Q: The target is a NIPSNAP family protein from Verrucomicrobiota: MIYHCIRYTIDPHKLGDFEAYARRWMEGGIIRRCGGKPLGYFLPKKGLGGADNIALALIGFENLTAYEAYREKLMSDLEARENLAHAEKSRCILVEDRSWFSHLGEEGK

The starting minibinder is: GKLIVTEETMFRIVRKILKKVDNGDLDGAEKDLETGKYLLKIFKKQSDNRVFRDYFSFILEKIEKEIEAKRRQ

Modelled complex:
Amino acid sequence: MIYHCIRYTIDPHKLGDFEAYARRWMEGGIIRRCGGKPLGYFLPKKGLGGADNIALALIGFENLTAYEAYREKLMSDLEARENLAHAEKSRCILVEDRSWFSHLGEEGK
Amino acid sequence: GKLIVTEETMFRIVRKILKKVDNGDLDGAEKDLETGKYLLKIFKKQSDNRVFRDYFSFILEKIEKEIEAKRRQ
Repeated sequence: MIYHCIRYTIDPHKLGDFEAYARRWMEGGIIRRCGGKPLGYFLPKKGLGGADNIALALIGFENLTAYEAYREKLMSDLEARENLAHAEKSRCILVEDRSWFSHLGEEGK
Repeated sequence: GKLIVTEETMFRIVRKILKKVDNGDLDGAEKDLETGKYLLKIFKKQSDNRVFRDYFSFILEKIEKEIEAKRRQ
């Protein structure tokens, strides 16, 4: 099991647009029906120090081939395409950094 | 005569490379990866869809790193 992490740098004036974007991914089952196993979206929490415009998404896959199949399904899904167009039109996402993680503990089970 | 590279063409070449990697045909995967990189250059010039351009760039890079890692085993 590998985890795809997206670190979003968000335009601080457009946090509401990003929240709508993230909410659409998490509601309605888009990620799951395309084959992803979402841990979730994690939104910035103001007032605790650190950056106020950084978000994370973590989604599990069996391997890189499963991720490719997921992305093909996602980028053909009508709701997913509408959500991606919303993010593009609003320009709420300034940077997307993508990384892969192993989950410490799951590998021992 | 201009070559047109669609999202479907890009998905197809990525699947082809990954199938060869999964089957242990690393030489064949590298040849198809070279083709994929060539097609990506054309796709980037023809497509204004940032989501597709970014994805195909990302996945080809990760496949290349996977091939390199498997060769060291």

A: All structures and binding effects here are computed predictions, untested by experiment.

Q: The first mutant is Phe52Ala/Phe58Glu, in binder helix 3. Phe52 rests on target Met75, and Phe58 on target His4, Tyr67, Arg98 and Trp100. True or false: the mutant binds less well than the starting template.

A: False; it is predicted to bind better and becomes the template. Ala52 only grazes Met75, while Glu58 hydrogen-bonds to Tyr67 and forms a salt bridge with target Arg71. Binder Phe11 and Arg15 also gain packing on target Arg71 and Glu68, respectively. The new polar bonds may outweigh the lost aromatic packing, though either mutation could contribute.

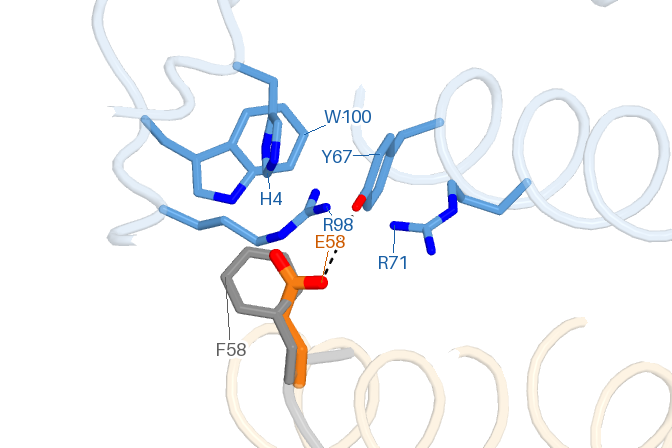
Phe58Glu beside target His4, Tyr67, Arg71, Arg98 and Trp100, with the old side chain gray, the new one orange and target residues blue. The close-ups each come from a single predicted structure, whose polar contacts are dashed; some don't hold up in repeat predictions, and the text doesn't count them.

Q: Binder Arg50 pairs with target Glu88, and Glu58 with target Tyr67 and Arg71. Does Arg50Met/Glu58Gln make a weaker binder?

A: Yes, far weaker by prediction, with no reliable bound structure. Glutamine can still hydrogen-bond, but both replacements are neutral, so losing the salt bridges is a likely cause.

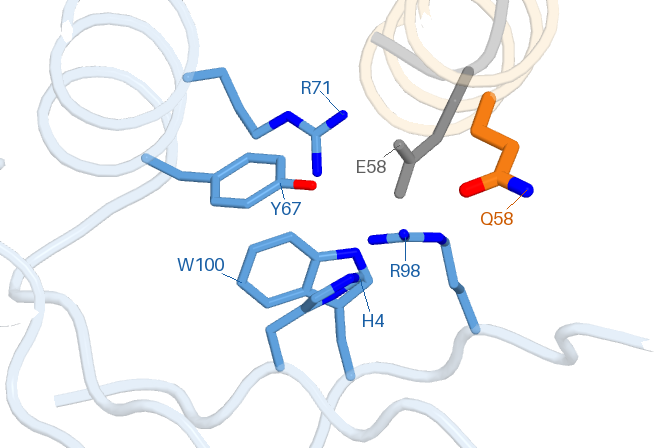
Glu58Gln near target Tyr67 and Arg71.

Q: Glu58Ile/Ile63Val replaces that same glutamate and shortens binder Ile63, which just brushes target Leu64. Is binding up, down or flat?

A: Sharply down in the model, which cannot place the binder with confidence. Isoleucine offers neither charge for target Arg71 nor a hydrogen bond for Tyr67, which probably matters more than trimming a marginal contact.

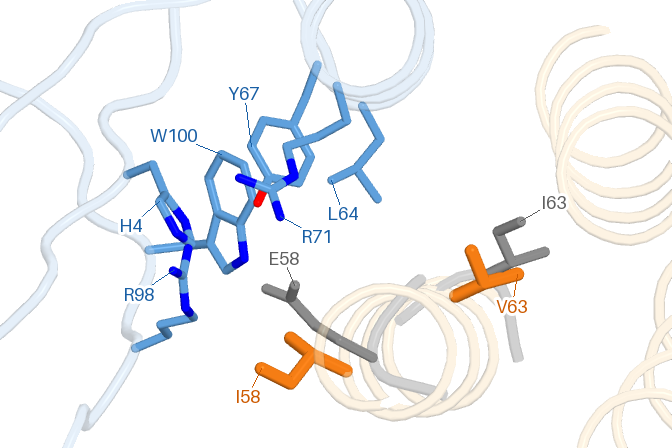
Glu58Ile/Ile63Val with target Leu64, Tyr67 and Arg71.

Q: Binder Asp22, in helix 1, hydrogen-bonds to target Thr65, as Glu58 does to target Tyr67. Would Asp22Met/Glu58Met disrupt binding?

A: Yes, severe disruption is predicted, and the binding geometry is uncertain. Methionine cannot reproduce either carboxylate's bonds, so both contacting helices may lose a polar anchor.

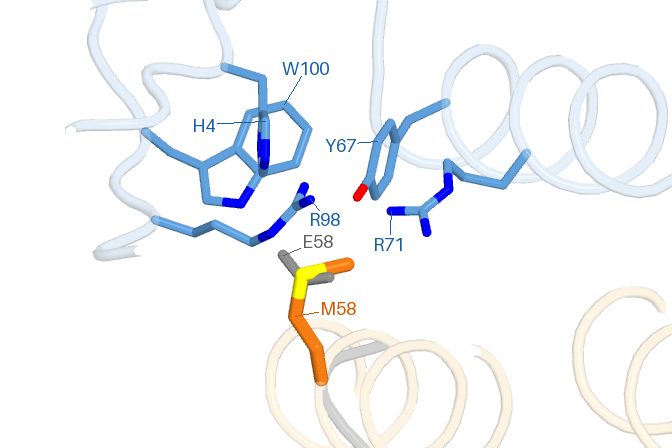
Glu58Met, overlaid on the template's pose, near target Tyr67 and Arg71.

Q: Binder Gly36, in helix 2, and Asp54, in helix 3, make no lasting target contact. True or false: Gly36Ala/Asp54Glu binds less well than the template.

A: False; predicted binding is about the same, and the template stays. Neither new residue engages the target. Alanine and glutamate generally suit helices better than the residues they replace, but that brings no evident benefit here.

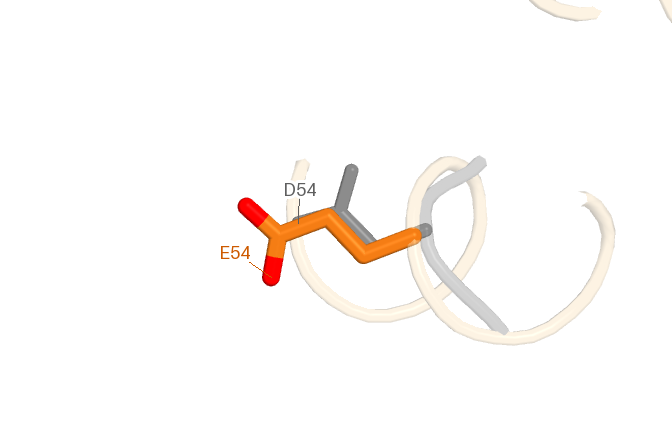
Asp54Glu, with no target residue near enough to show.

Q: Binder Tyr55 lies against target Tyr67, Arg71 and Met75, and Ile59 against target Leu64 and Tyr67. Does Tyr55Arg/Ile59Lys weaken binding?

A: Yes, predicted binding is much weaker, and no dependable complex emerges. Putting positive charges on a largely nonpolar patch, close to the target's own Arg71, plausibly costs packing and adds repulsion.

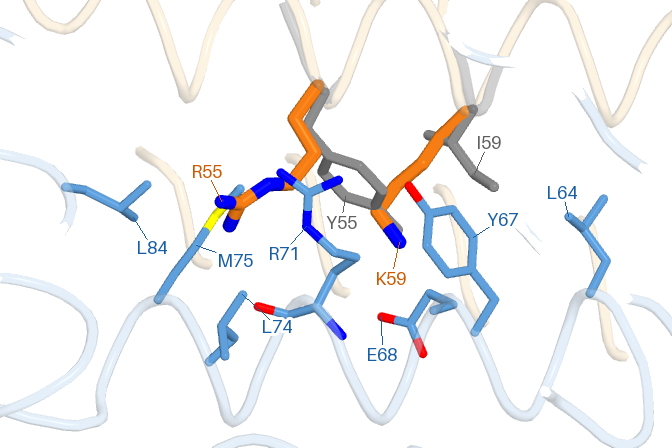
Tyr55Arg/Ile59Lys, overlaid on the template's pose, with target Leu64, Tyr67, Arg71 and Met75.

Q: Arg50Tyr/Tyr55Ile changes the binder's partner for target Glu88 and its ring against target Tyr67, Arg71 and Met75. Up, down or flat?

A: Far down, according to the prediction, with the binder's position unresolved. Tyrosine cannot supply arginine's charge, and isoleucine probably covers less surface than the ring. Their separate costs are unknown.

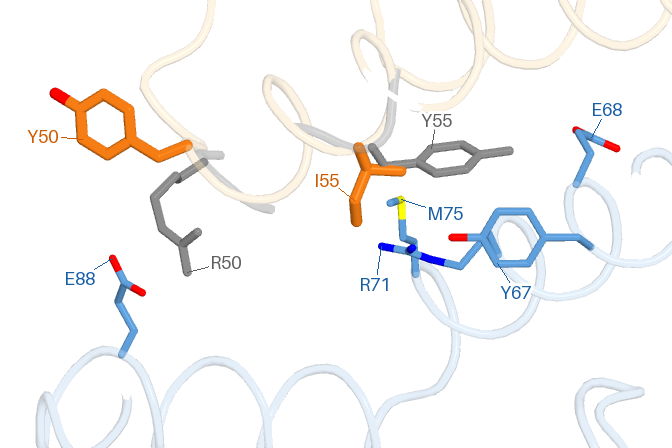
Arg50Tyr/Tyr55Ile, placed on the template's pose, near target Tyr67, Arg71, Met75 and Glu88.

Q: Binder Glu58 and Ile59 both meet target Tyr67, and reach target Arg71 and Leu64, respectively. Would Glu58Phe/Ile59Ser disrupt binding?

A: Yes, modeled binding suffers badly, leaving no trustworthy arrangement. Phe58 does fit the interface in the starting design, so its return may not explain everything. Small, polar Ser59 likely gives up hydrophobic packing as well.

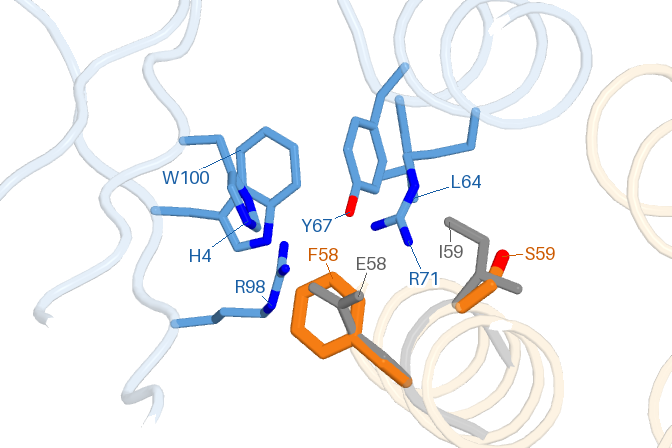
Glu58Phe/Ile59Ser, overlaid on the template's pose, with target Leu64, Tyr67, Arg71 and Trp100.

Q: Binder Phe11, in helix 1, covers target Arg71, Glu72 and Met75, while Lys62, in helix 3, leans on target Trp100. True or false: Phe11Asp/Lys62Phe falls short of the template.

A: True, it is expected to bind far less well. Its contacts cannot be assigned reliably, but aspartate removes a broad ring and could repel Glu72. That leaves the effect of Phe62 unclear.

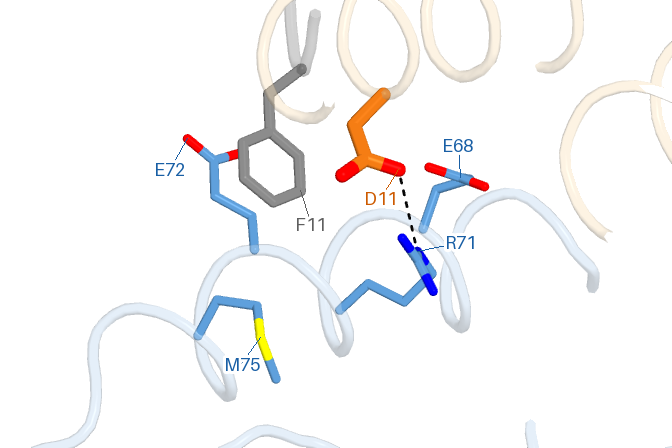
Phe11Asp beside target Glu68, Arg71, Glu72 and Met75.

Q: Binder Val51 lightly contacts target Arg71, Met75 and Leu84, and Glu58 bonds to target Tyr67 and Arg71. Does Val51Glu/Glu58Met make a weaker binder?

A: Yes, weaker in the prediction. Glu51 forms salt bridges with target Arg71 and Arg98 and touches Leu84, but sits near the like charge of target Glu96. Met58 settles against target Tyr67 and Trp100. The new bridges may partly compensate for Glu58, without restoring its hydrogen bond.

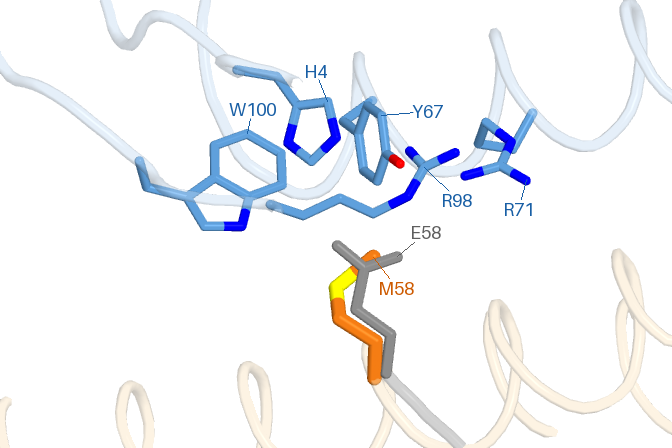
Glu58Met among target Tyr67, Arg71, Arg98 and Trp100.

Q: Tyr55Trp/Ile63Tyr enlarges the binder's ring on target Tyr67, Arg71 and Met75, along with the residue skimming target Leu64. Is binding up, down or flat?

A: Steeply down in the model, with no convincing docked structure. The larger rings may crowd the surface where helix 3 lies, although there are no reliable contacts to confirm this.

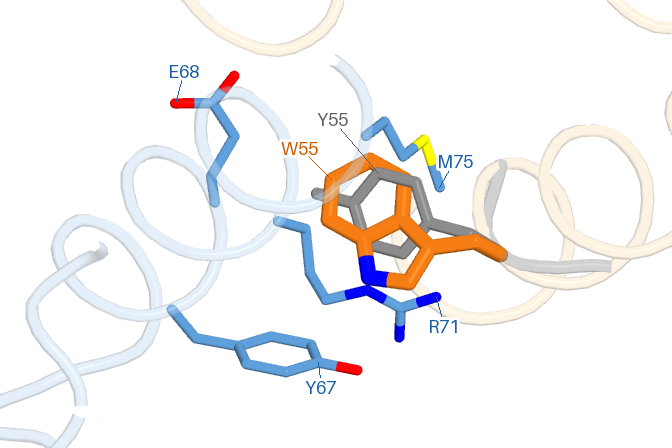
Tyr55Trp, superimposed on the template's pose, near target Tyr67, Arg71 and Met75.

Q: Binder Phe11 contacts target Arg71, Glu72 and Met75, and Ile59 contacts target Leu64 and Tyr67. Would Phe11Leu/Ile59Leu disrupt binding?

A: Yes, the predicted loss is large, and the binder's placement is doubtful. Both positions remain hydrophobic, which suggests that shape matters at one or both: leucine lacks phenylalanine's flat face and branches differently from isoleucine.

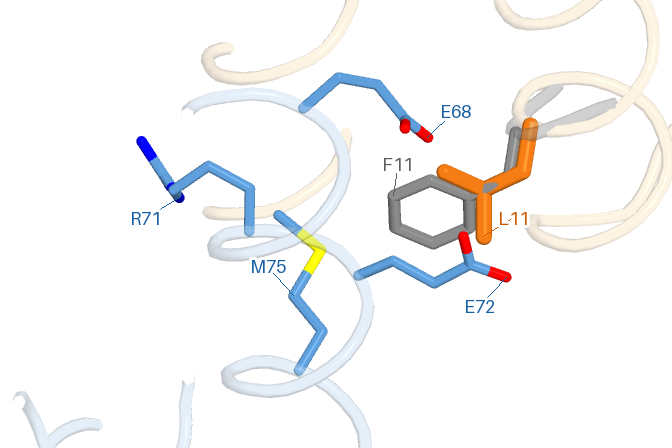
Phe11Leu, overlaid on the template's pose, beside target Arg71, Glu72 and Met75.

Q: Phe11Tyr/Asp22Leu adds a hydroxyl to that same binder ring and replaces the hydrogen-bond partner of target Thr65. True or false: it binds less well than the template.

A: True, much less well by prediction, with no clear binding mode. Leucine cannot keep the Thr65 bond, and the hydroxyl may be awkward to bury. Either could account for the drop.

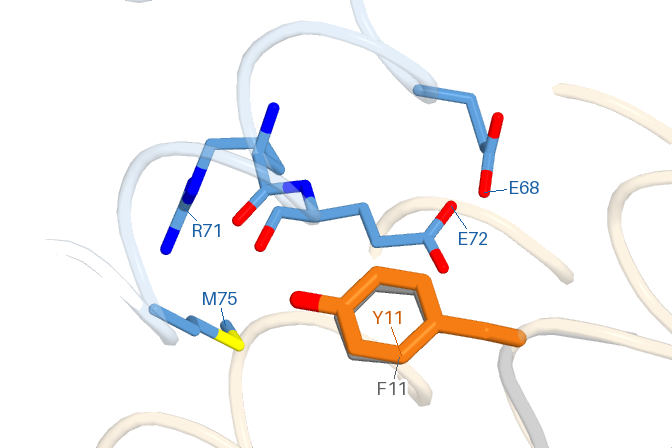
Phe11Tyr, placed on the template's pose, near target Arg71, Glu72 and Met75.

Q: Binder Val14, in helix 1, touches target Glu68, and Tyr55 touches target Tyr67, Arg71 and Met75. Does Val14Pro/Tyr55Phe weaken binding?

A: Yes, computed binding is weaker. Pro14 still meets Glu68, and Phe55 keeps Arg71 and Met75 but loses Tyr67. Binder Phe11 and Arg15 lose their packing on Arg71 and Glu68, while binder Ile59 picks up Glu68 and Lys62 reaches target Leu64. Proline may distort helix 1, and the missing hydroxyl may alter how the ring sits.

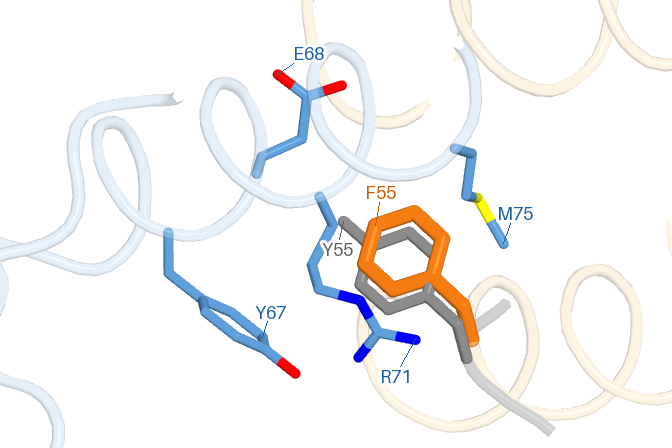
Tyr55Phe with target Tyr67, Glu68, Arg71 and Met75.

Q: Binder Val51 only grazes target Arg71, Met75 and Leu84, and Glu66, further along helix 3, hardly reaches target Leu64. Up, down or flat after Val51Ala/Glu66Asp?

A: Down by a wide margin in the prediction, with no credible complex. Both side chains get shorter, but their faint contacts do not explain so large a loss.

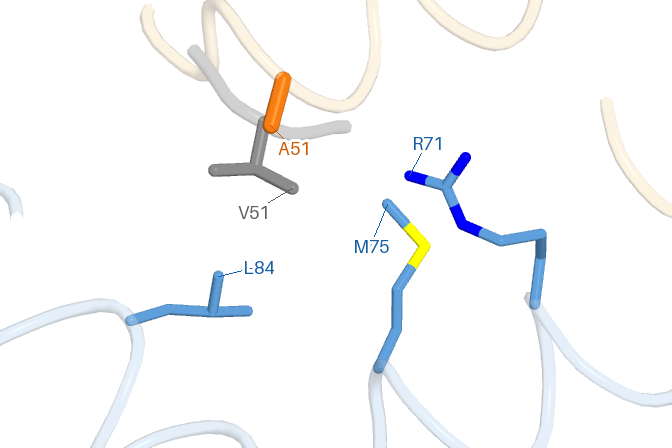
Val51Ala near target Arg71, Met75 and Leu84.

Q: Phe11His/Glu58Pro swaps the binder's ring over target Met75 and its acid bonded to target Tyr67 and Arg71. Would that disrupt binding?

A: Yes, heavy disruption is expected, and the bound arrangement is undetermined. Proline removes those bonds and may kink helix 3, while the smaller, more polar histidine probably covers Met75 less well.

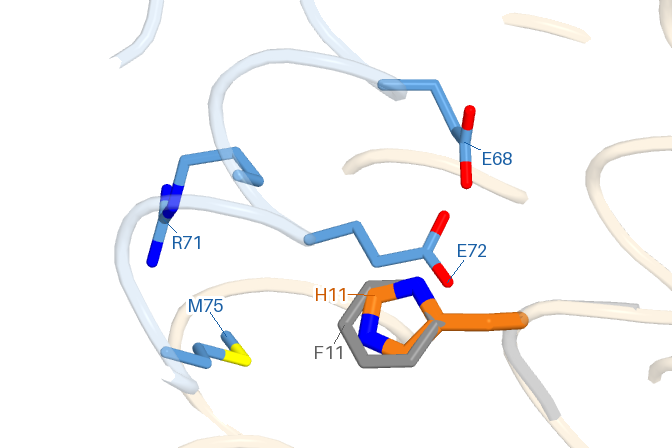
Phe11His, overlaid on the template's pose, with target Arg71, Glu72 and Met75.

Q: Binder Lys20, in helix 1, has no consistent target partner, whereas Tyr55 meets target Tyr67, Arg71 and Met75. True or false: Lys20Phe/Tyr55Phe no longer matches the template.

A: True, predicted binding is far poorer, with no secure placement. Both mutants carrying Phe55 lose ground, hinting that the hydroxyl matters, but neither isolates it. The contacts do not explain why this one fares worse.

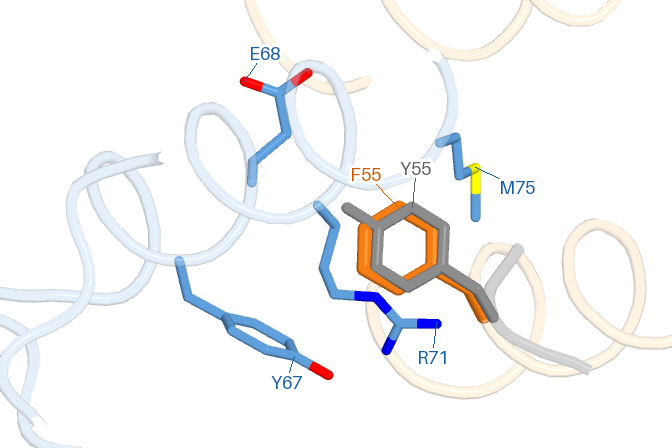
Tyr55Phe beside target Tyr67, Arg71 and Met75.

Q: Binder Asp22 hydrogen-bonds to target Thr65, and Ala52 brushes target Met75. Does Asp22His/Ala52Ser make a weaker binder?

A: Yes, it is modeled as weaker. His22 makes no stable target contact, while Ser52 brushes Met75 much as alanine does. The lost hydrogen bond is the likelier cause.

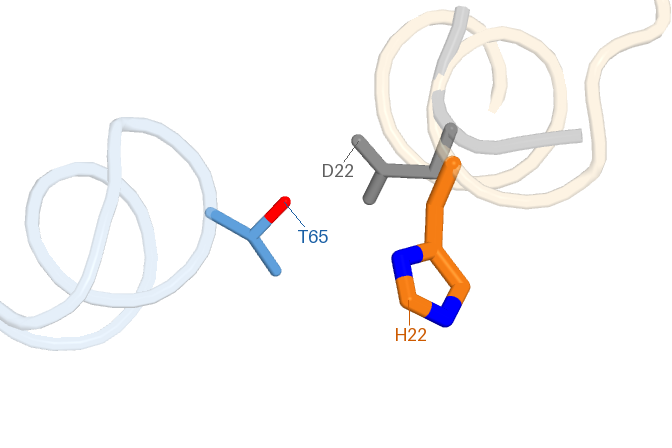
Asp22His next to target Thr65.

Q: Binder Lys19, in helix 1, has no persistent target contact, and Lys62 rests on target Trp100. Is binding up, down or flat after Lys19Arg/Lys62Leu?

A: Strongly up in the prediction, and this mutant becomes the template. Arg19 still has no steady partner, but Leu62 nestles against both Trp100 and Leu64 of the target. Leucine plausibly suits this hydrophobic patch better than charged lysine, though a contribution from Arg19 cannot be excluded.

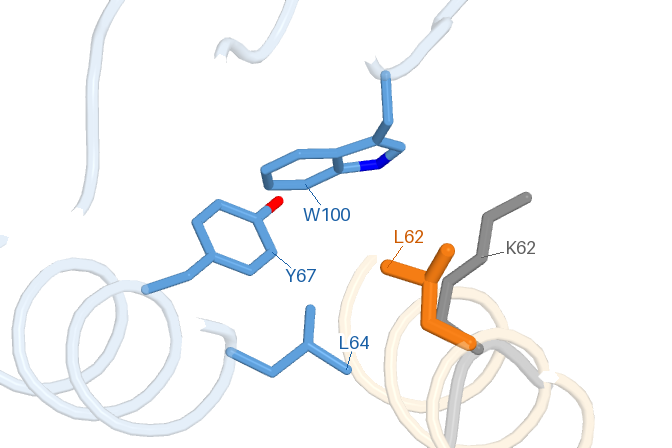
Lys62Leu with target Leu64, Tyr67 and Trp100.

Q: Which design is best overall?

A: The one carrying Lys19Arg/Phe52Ala/Phe58Glu/Lys62Leu, which has a confidently modeled interface and is predicted to bind far better than the start: GKLIVTEETMFRIVRKILRKVDNGDLDGAEKDLETGKYLLKIFKKQSDNRVARDYFSEILELIEKEIEAKRRQ

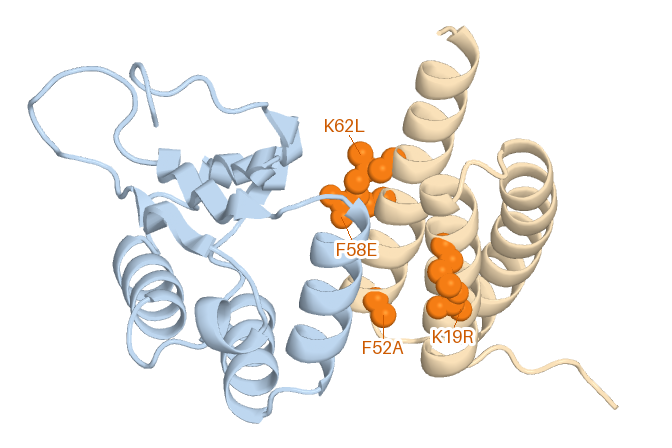
The final complex, with the target pale blue, the binder pale orange and side chains that differ from the start as orange spheres.

Q: What does this target want from a binder?

A: The predictions favor closely fitted hydrophobic packing held in place by polar bonds. On binder helix 3, that means Tyr55 against target Tyr67 and Arg71, Ile59 against Tyr67, and nonpolar Leu62 on target Leu64 and Trp100. Binder position 58 favors glutamate, which in the final model hydrogen-bonds to target His4 and Tyr67 and pairs with Arg71. Binder Arg50 supplies a positive charge for target Glu88.

On binder helix 1, the favored set is Phe11 over target Glu72 and Met75, Arg15 paired with Glu72, Leu18 against target Leu64 and Glu68, and Asp22 bonded to target Thr65.

The models argue against removing the binder's charges at 22, 50 and 58, reshaping 11, 55 or 59 even conservatively, and putting proline in the contacting helices. Because every mutant changes two residues, these preferences for individual positions remain inferences.